# A nanobody interface with a nucleotidyl transferase domain, round by round

The target was a polymerase nucleotidyl transferase domain-containing protein from Actinomycetes, possibly just one domain of it.

Target sequence: MHEVVESKRHEVELLCRELSVRRLDVFGSAVGDAFDAESSDLDVLVEFGEAAGVDYFDHYFSLKEGLERIFGRSVDVVTVSSIKNPYFKKDVMRTREALYAA

Starting binder, a 123-residue nanobody: QLQLVESGGGLVQPGGSLRLSCEASGFTVSRNDMGWYRQAPGKQRELVAFIQRRGLILYADSVKGRFTISRDNAKNTVYLQMNSLRPEDTAIYYCAKFLRIKGRSGPDRYAYWGKGTPVTVSS

Backbone model:
């Protein structure tokens, strides 16, 4: 995991607890040598909790906005169920590194 | 020369269904986050359905289970299937393309709106 991402772990943990996130991982360039600290987007894989009354619509945008504020860059938020390409899904699951787990 | 053209609105009785279409030109629907907003008279525009470029789909609680967003990449078109319509669904419905803004937060709530397609749910 790139130091730019690792250095923000605590801030990510606070945001995830506020938004009832069950798990948040980084994947893609952020876990490899291809990550450009100046320009790379950040890819995250999220699992939301099933807390009663949670509006995942608002939580999705709050999470995306919060992460973009924390990292100062565009953040692509995805879920396992939203990944339709099986080869991409396998690669994501193989390379993911946890930032937060409840 | 980006354009979004909504169609499929109309007058429908409560419990009825409509399918809205949003044909896009000047950009590729599948490479962008897309959504449907609605605005009732005297109210603020609200996002009701969202489809992320990578496939995540979300709905406002008020329409969950009744509305379905989808896209047809070959036709460069986004759809909103609206079932079990209620009088409170009466609004002008707008298709929107979200902008991607580096280094700053948020859904790209604004960039390109169609002119809207009106939906009236009335007996």
């Amino acid at each position: 995991m790139h130091e730019v991402v690792e250095s923000k772990r605590h801030e990510v943990e606070l945001l995830c607890r506020e938004l009832s996130v069950r798990r948040l991982d980084v994947f893609g360039s952020a876990v490899g040598d291809a990550f450009d600290a100046e320009s790379s987007d950040l890819d995250v894989l999220v699992e939301f909790g099933e807390a009663a009354g949670v509006d995942y619509f608002d939580h999705y945008f709050s999470l995306k906005e919060g992460l973009e504020r924390i990292f100062g860059r565009s953040v692509d938020v995805v879920t396992v169920s939203s990944i339709k390409n099986p080869y991409f899904k396998k690669d994501v699951m193989r390379t993911r590194e946890a930032l937060y787990a409840a | 020369q980006l354009q979004l053209v909504e169609s499929g609105g109309g007058l429908v009785q409560p419990g009825g269904s409509l399918r809205l279409s949003c044909e896009a030109s000047g950009f590729t629907v599948s490479r962008n986050d897309m959504g449907w907003y609605r605005q009732a008279p005297g109210k603020q525009r609200e996002l009701v359905a969202f489809i992320q470029r990578r496939g995540l789909i979300l709905y406002a609680d008020s329409v969950k289970g009744r509305f379905t967003i989808s896209r047809d990449n070959a036709k460069n078109t986004v759809y909103l299937q609206m079932n079990s319509l209620r009088p409170e669904d009466t609004a002008i419905y707008y298709c929107a393309k979200f902008l991607r803004i580096k280094g700053r937060s948020g859904p790209d709530r604004y960039a390109y709106w169609g002119k809207g397609t009106p939906v009236t749910v009335s007996s």

The site combined a helical aromatic patch (target Tyr56, Phe57, Tyr60 and Phe61) with an acidic cluster (target Asp41, Asp43 and Asp76). It also included target Glu65 and Glu68 in a helix, and Val77 and Val78 on a strand. The nanobody met this surface with its second and third binding loops, CDR2 and CDR3, and part of its framework. Residues are numbered sequentially along each chain, without an antibody numbering scheme.

Every structure and binding effect here came from a computational prediction, and none was measured. In each round, a script made two substitutions in the working design, meaning the best binder so far.

## 1. L58E+R104L

Binder Leu58, in CDR2, lay against target Phe57 and Tyr60, while Arg104, in CDR3, grazed target Glu68. The change seemed to hurt predicted binding, and the starting design was kept. The variant could not be placed reliably on the target. A charged glutamate would plausibly be costly to bury against aromatic rings, although neither substitution was tested alone.

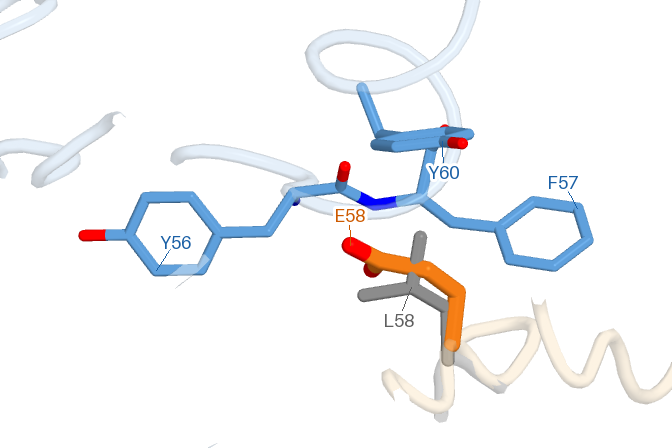
L58E, overlaid on the earlier pose, near target Tyr56, Phe57 and Tyr60, with the old side chain gray, the new one orange and target residues blue. Here and below, any dashes link polar atoms that lie close in one sampled model; some don't hold up in repeat predictions, and the text doesn't count them.

## 2. R54N+P107L

Binder Arg54, in CDR2, formed salt bridges with target Asp43 and Asp76, and Pro107, in CDR3, rested on target Glu65. The variant was predicted to bind much less strongly and was dropped. No dependable pose emerged. Asparagine may have given up the charge pairing without offering much surface in return, or losing proline may have loosened CDR3.

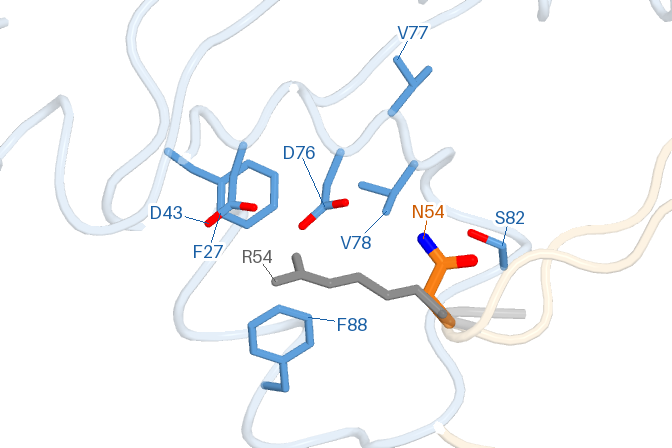
R54N, overlaid on the earlier pose, near target Asp43, Asp76 and Phe88.

## 3. Q52V+S105H

Binder Gln52, in CDR2, hydrogen-bonded to target Tyr60 and the Val77 backbone. Ser105, in CDR3, brushed target Glu68 and Arg69. The variant was modelled as a far worse binder than the working design, and its placement was uncertain. Valine's side chain cannot form hydrogen bonds, which may account for part of the loss.

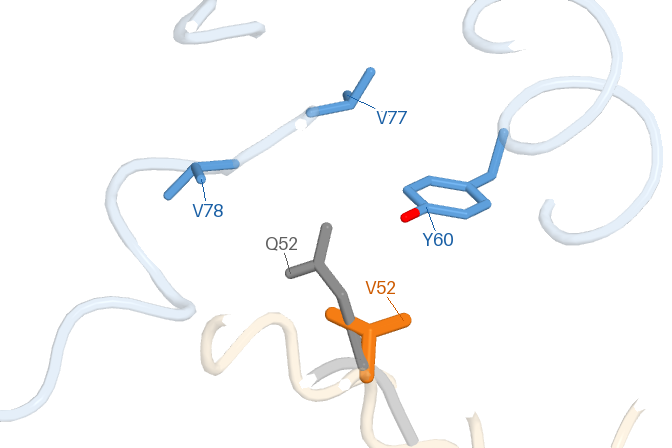
Q52V beside target Tyr60, Val77 and Val78.

## 4. Q52Y+Y59L

Binder Gln52, with its two hydrogen bonds, was replaced again, along with CDR2's Tyr59 at the fringe of target Phe57. Following these substitutions, predicted binding was sharply reduced, with no trustworthy pose. Tyrosine can hydrogen-bond, but its ring was perhaps too bulky to sit beside the target strand.

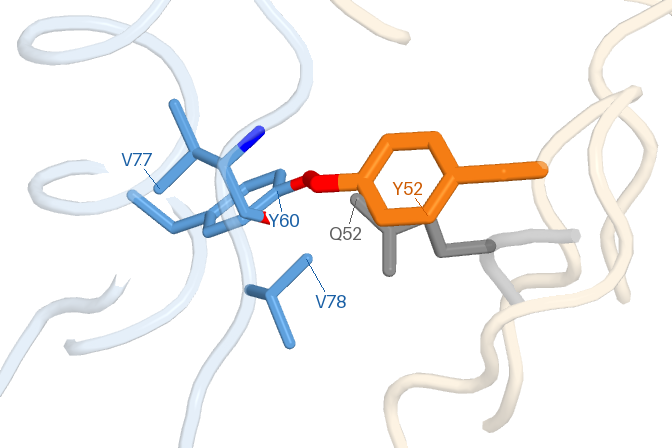
Q52Y beside target Tyr60, Val77 and Val78.

## 5. R54Y+D108P

Binder Arg54 paired with target Asp43 and Asp76, whereas Asp108, in CDR3, had no consistent partner. R54Y+D108P was predicted to improve binding greatly, and the variant became the working design.

Tyr54 packed against target Asp76, Val78 and Phe88, and Pro108 against target Glu65. Elsewhere in the binder, Leu58 reached target Tyr56, Ser105 settled on target Glu68, and Gly103 made a backbone-to-backbone hydrogen bond with target Ser39. Tyrosine may have exploited nonpolar surface beside the acids, while proline may have stiffened CDR3 and removed an unhelpful negative charge. Their contributions could not be separated.

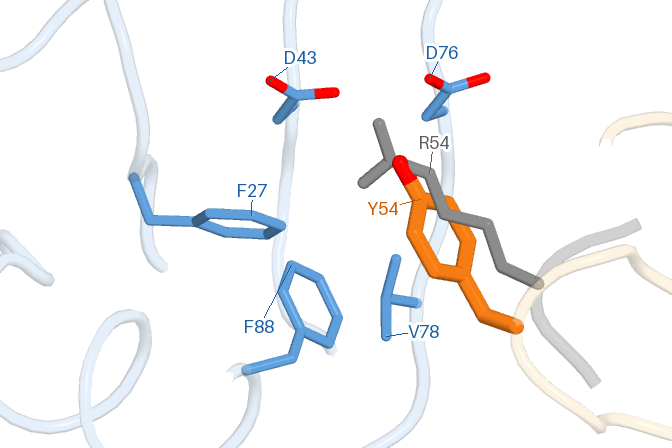
R54Y among target Phe27, Asp43, Asp76, Val78 and Phe88.

## 6. Y59P+R100Y

Binder Tyr59 skimmed target Phe57, and Arg100, in CDR3, formed salt bridges with target Asp41 and Asp76. The change seemed to hurt predicted binding badly, so the round 5 design stayed.

The pose shifted, with Tyr100 lying against target Lys64. Binder Leu56, Ala60 and Phe98 gained contacts, but Gly103 lost its bond and Ser105 left target Glu68 and Arg73. The new packing probably could not repay the lost salt bridges, and proline may also have strained CDR2.

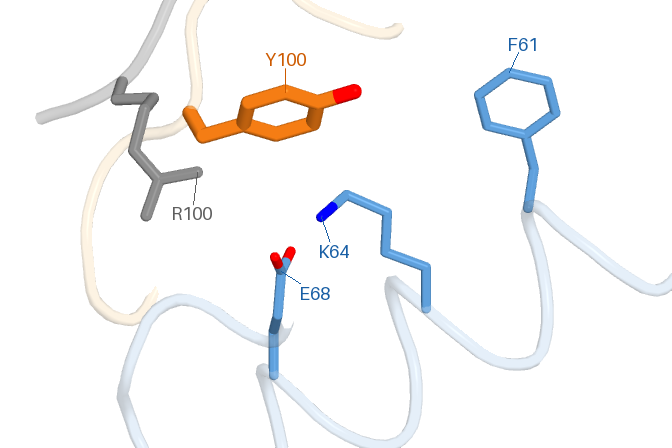
R100Y near target Phe61, Lys64 and Glu68, with the old binder overlaid on the new pose.

## 7. F50V+R53H

In the binder's CDR2, Phe50 packed against target Tyr60 and Phe61, and Arg53 paired with target Asp76. The variant was expected to bind far less strongly, and its pose was unresolved. Valine offers less surface than phenylalanine and histidine is mostly uncharged, so the hold on both patches may have weakened.

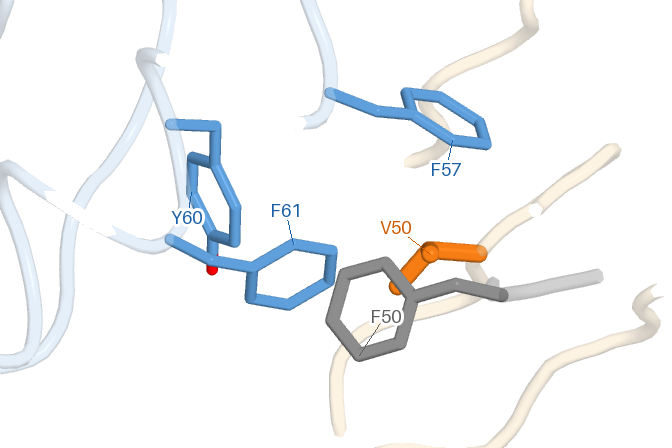
F50V facing target Phe57, Tyr60 and Phe61.

## 8. G55L+L58V

Binder Gly55, in CDR2, only just reached target Ser82, while Leu58 covered target Tyr56, Phe57 and Tyr60. The variant was computed to be a much worse binder than the working design. There was no reliable pose to explain why. Glycine permits backbone angles that leucine resists, so a distorted loop was one possibility.

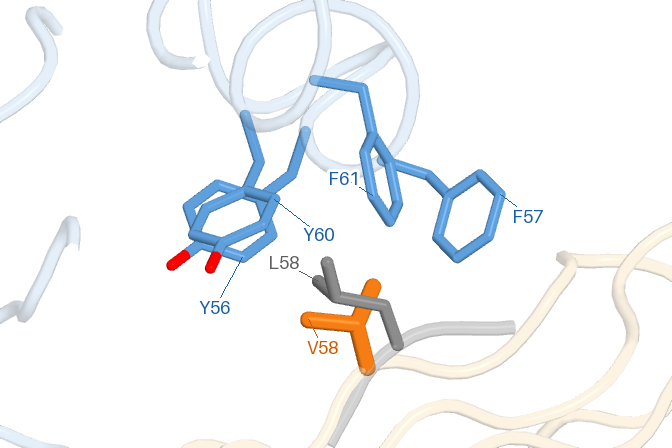
L58V facing target Tyr56, Phe57, Tyr60 and Phe61.

## 9. Q52N+R109G

Binder Gln52 bonded to target Tyr60 and Val77. Arg109, in CDR3, lay on target Phe61 and formed a salt bridge with Glu65. After these substitutions, predicted binding was greatly reduced.

Asn52 kept both hydrogen bonds, but Gly109 made no lasting contact. Binder Gly103 and Ser105 also lost their holds, despite gains at Tyr54, Leu56 and Arg100. This pattern suggested that removing Arg109 was the costlier step.

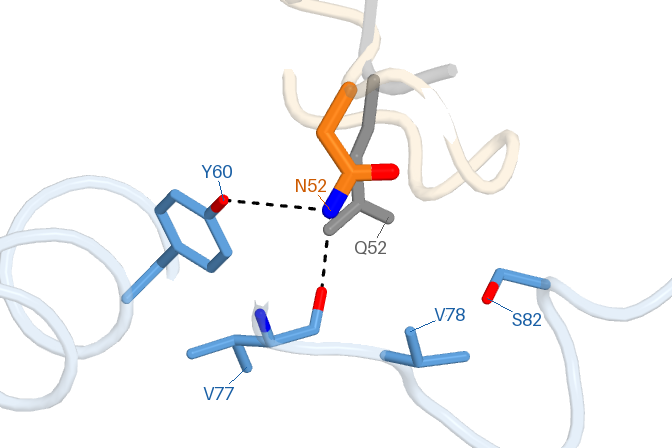
Q52N near target Tyr60, Val77, Val78 and Ser82.

## 10. F98Y+G103Y

In CDR3, binder Phe98 lightly touched target Phe61, and Gly103 bonded to the backbone of target Ser39. F98Y+G103Y was predicted to impair binding.

Tyr98 met target Lys64 and hydrogen-bonded to Glu68, but Tyr103 merely brushed target Glu38 and Gly72, and binder Ser105 lost its packing. A ring in place of glycine may have reshaped the loop.

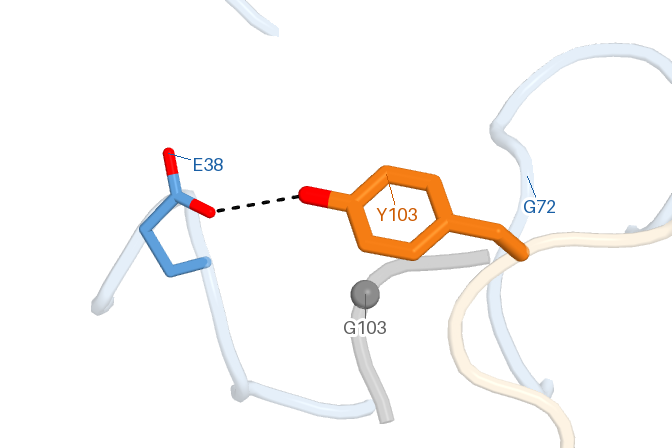
G103Y near target Glu38 and Gly72, with the old binder overlaid on the new pose.

## 11. K102R+R104P

Binder Lys102, in CDR3, rested on target Ser39, and Arg104 skirted target Gly72, Arg73 and Ser74. The change appeared to hurt modelled binding.

Arg102 gained a salt bridge with target Asp41, and binder Ile101 reached target Glu68. However, Pro104 only grazed target Gly72, and binder Gly103 and Ser105 lost their contacts. Proline may have constrained this stretch of loop unfavorably.

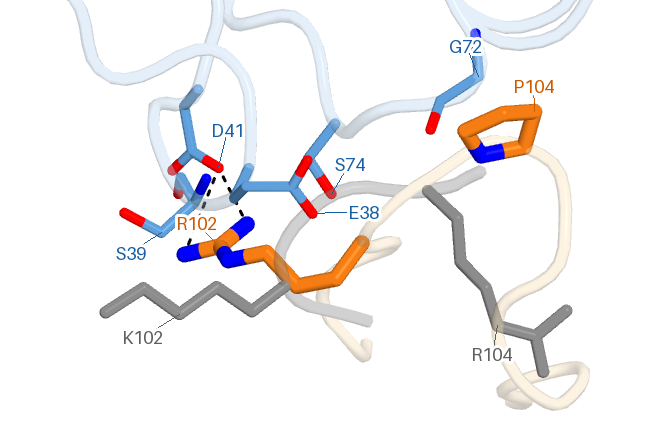
K102R+R104P near target Ser39, Asp41 and Gly72, with the old binder overlaid on the new pose.

## 12. L58V+R104P

Binder Leu58 sat on the target's aromatic patch, and Arg104 lay loosely along target Gly72 to Ser74. The variant was predicted to bind less strongly.

Val58 kept the aromatic contacts and added target Phe61, while Pro104 had no stable partner. Binder Gly103 and Ser105 let go as in round 11, making the shared proline the likelier cause, though it was never isolated.

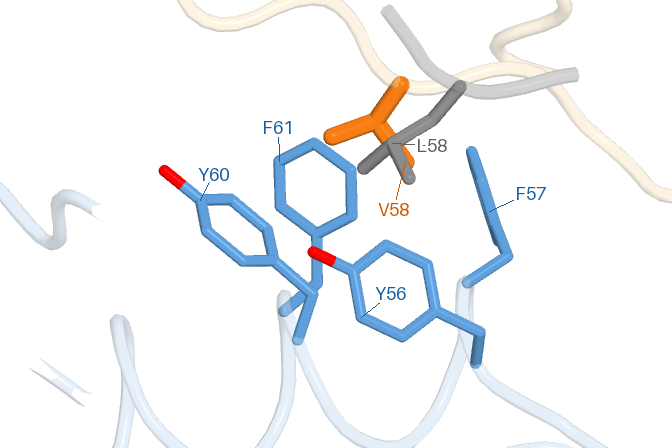
L58V against target Tyr56, Phe57, Tyr60 and Phe61.

## 13. G55P+R104E

Binder Gly55 and Arg104 made only glancing contacts, with target Ser82 and target Gly72 to Ser74 respectively. The variant was modelled as a far poorer binder than the working design and had no convincing pose. Both replacements of Gly55 had now accompanied large losses, hinting at a role in loop shape. Glutamate may also have been repelled by the acidic site.

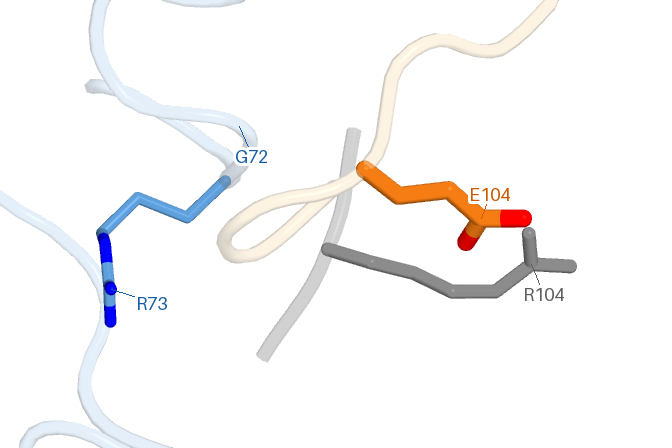
R104E, overlaid on the earlier pose, near target Gly72 and Arg73.

## 14. L58I+R100G

Binder Leu58 contacted target Tyr56, Phe57 and Tyr60, and Arg100 bridged target Asp41 and Asp76. Following the substitutions, computed binding fell steeply, and the binder's position became uncertain. As in round 6, removing arginine from the acidic cluster was a plausible cause, though isoleucine could have contributed.

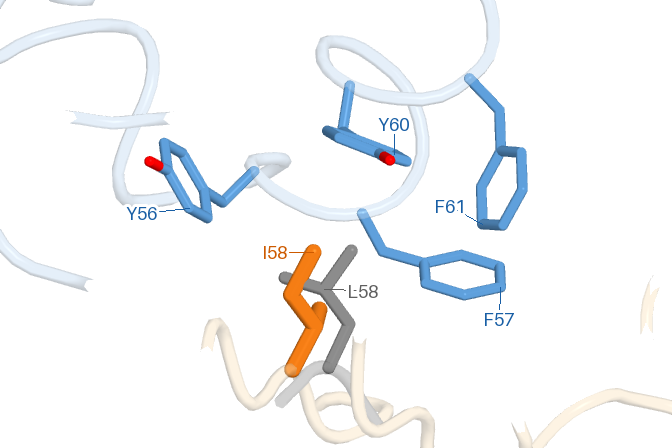
L58I beside target Tyr56, Phe57, Tyr60 and Phe61.

## 15. R53F+L58I

Binder Arg53 formed a salt bridge with target Asp76, and Leu58 lay on the aromatic patch. R53F+L58I was predicted to impair binding severely, and no reliable pose was found. Phenylalanine cannot pair with a carboxylate, which may explain the loss. Both tests of Ile58 also removed an arginine, so its own effect stayed unknown.

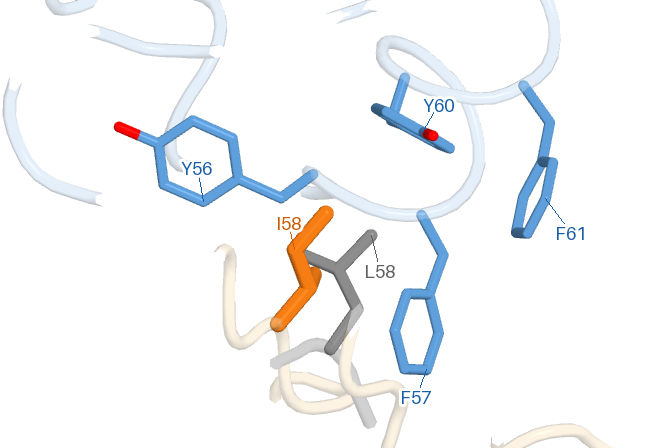
L58I with target Tyr56, Phe57, Tyr60 and Phe61.

## 16. R53S+P108N

Binder Arg53 paired with target Asp76, and Pro108 rested against target Glu65. The change seemed to hurt predicted binding greatly.

Neither new residue held a contact, and binder Gly103 and Ser105 lost theirs. Every replacement of Arg53 had come with a large loss, suggesting that its salt bridge mattered, although each had a companion substitution.

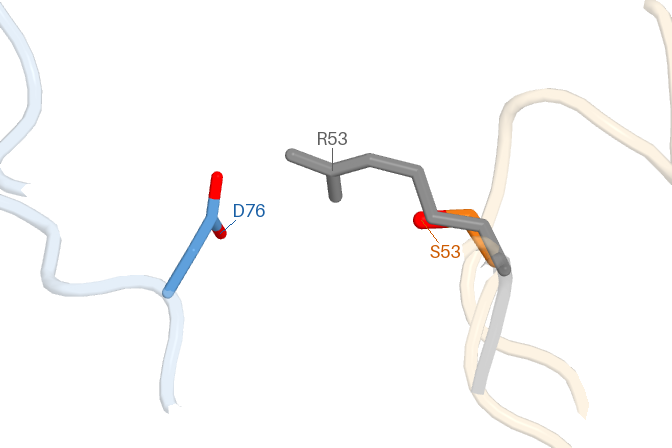
R53S near target Asp76.

## 17. I101Q+S105L

In CDR3, binder Ile101 brushed target Asp41 and Ser74, while Ser105 nestled against target Glu68 and Arg73. The variant was predicted to be a worse binder than the working design.

Gln101 gained backbone hydrogen bonds with target Ser74, but Leu105 hardly reached target Glu68, and binder Gly103 lost its bond. Leucine may have been too large for the spot serine had occupied.

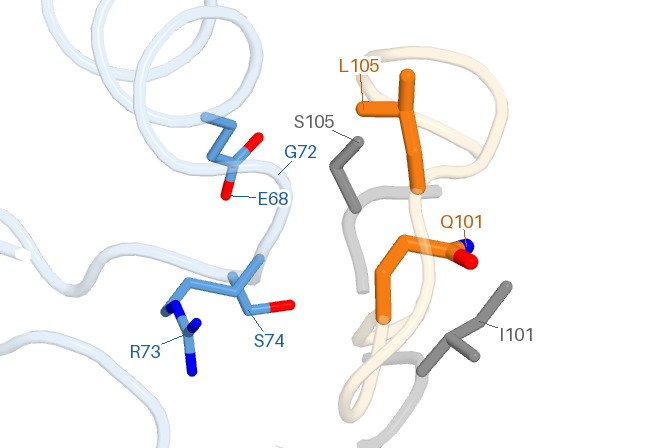
I101Q+S105L near target Glu68, Gly72, Arg73 and Ser74.

## 18. Q52N+L58V

Binder Gln52 hydrogen-bonded to target Tyr60 and Val77, and Leu58 touched target Tyr56, Phe57 and Tyr60. Following Q52N+L58V, predicted binding was greatly enhanced, and this variant replaced the round 5 design.

Asn52 retained only the bond to the target's Val77 backbone, and Val58 added target Phe61. Binder Tyr54 reached target Phe27 and hydrogen-bonded to Asp43. The gain came even though binder Gly103 lost its bond and binder Asp33 approached the like-charged target Asp76. Two shorter side chains may have let CDR2 sit closer. Each had appeared in losing variants, so either their earlier companions masked a benefit or they worked best together.

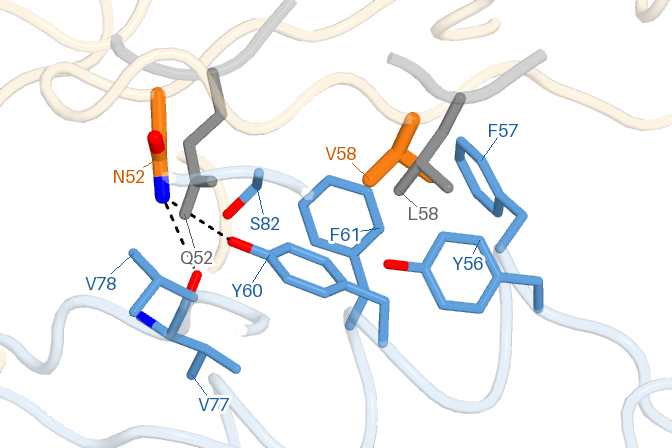
Q52N+L58V near target Tyr56, Phe57, Tyr60, Phe61 and Val77.

## The final design and what the predictions favored

The best design came from round 18. It carried Q52N+R54Y+L58V+D108P and was predicted to bind far better than the start, with a confidently modelled interface.

Final sequence: QLQLVESGGGLVQPGGSLRLSCEASGFTVSRNDMGWYRQAPGKQRELVAFINRYGLIVYADSVKGRFTISRDNAKNTVYLQMNSLRPEDTAIYYCAKFLRIKGRSGPPRYAYWGKGTPVTVSS

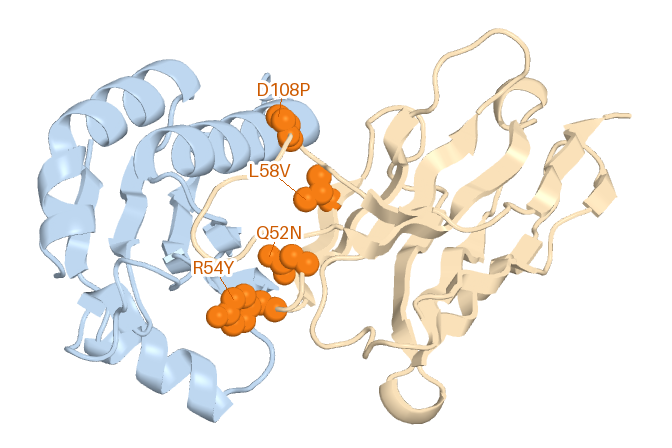
The final complex, with the target pale blue, the binder pale orange and side chains that differ from the start as orange spheres.

On the target's aromatic patch, the predictions favored hydrophobic cover from binder Leu47, Phe50, Leu56, Val58 and Ala60. Compact valine at binder position 58 did best alongside asparagine at 52, a short polar side chain able to bond to the target's Val77 backbone. At binder position 54, the best designs carried tyrosine, which could meet both target Asp43 and the nonpolar Phe27, Val78 and Phe88.

Against the target's acids, the predictions favored arginine: binder Arg53 and Arg100 for target Asp41 and Asp76, and binder Arg109, with Pro108 beside it, for target Glu65.

They disfavored variants that removed those arginines, shrank binder Phe50, put valine or tyrosine at 52, or added an acid at 58. Variants that replaced binder Gly55, Gly103, Arg104 or Ser105 also fared worse, sometimes despite new contacts nearby. Because substitutions always came in pairs, these preferences remain inferences. Together they pointed to a closely fitted CDR2, positive charge facing the acids, and loops spared from added bulk at their small residues.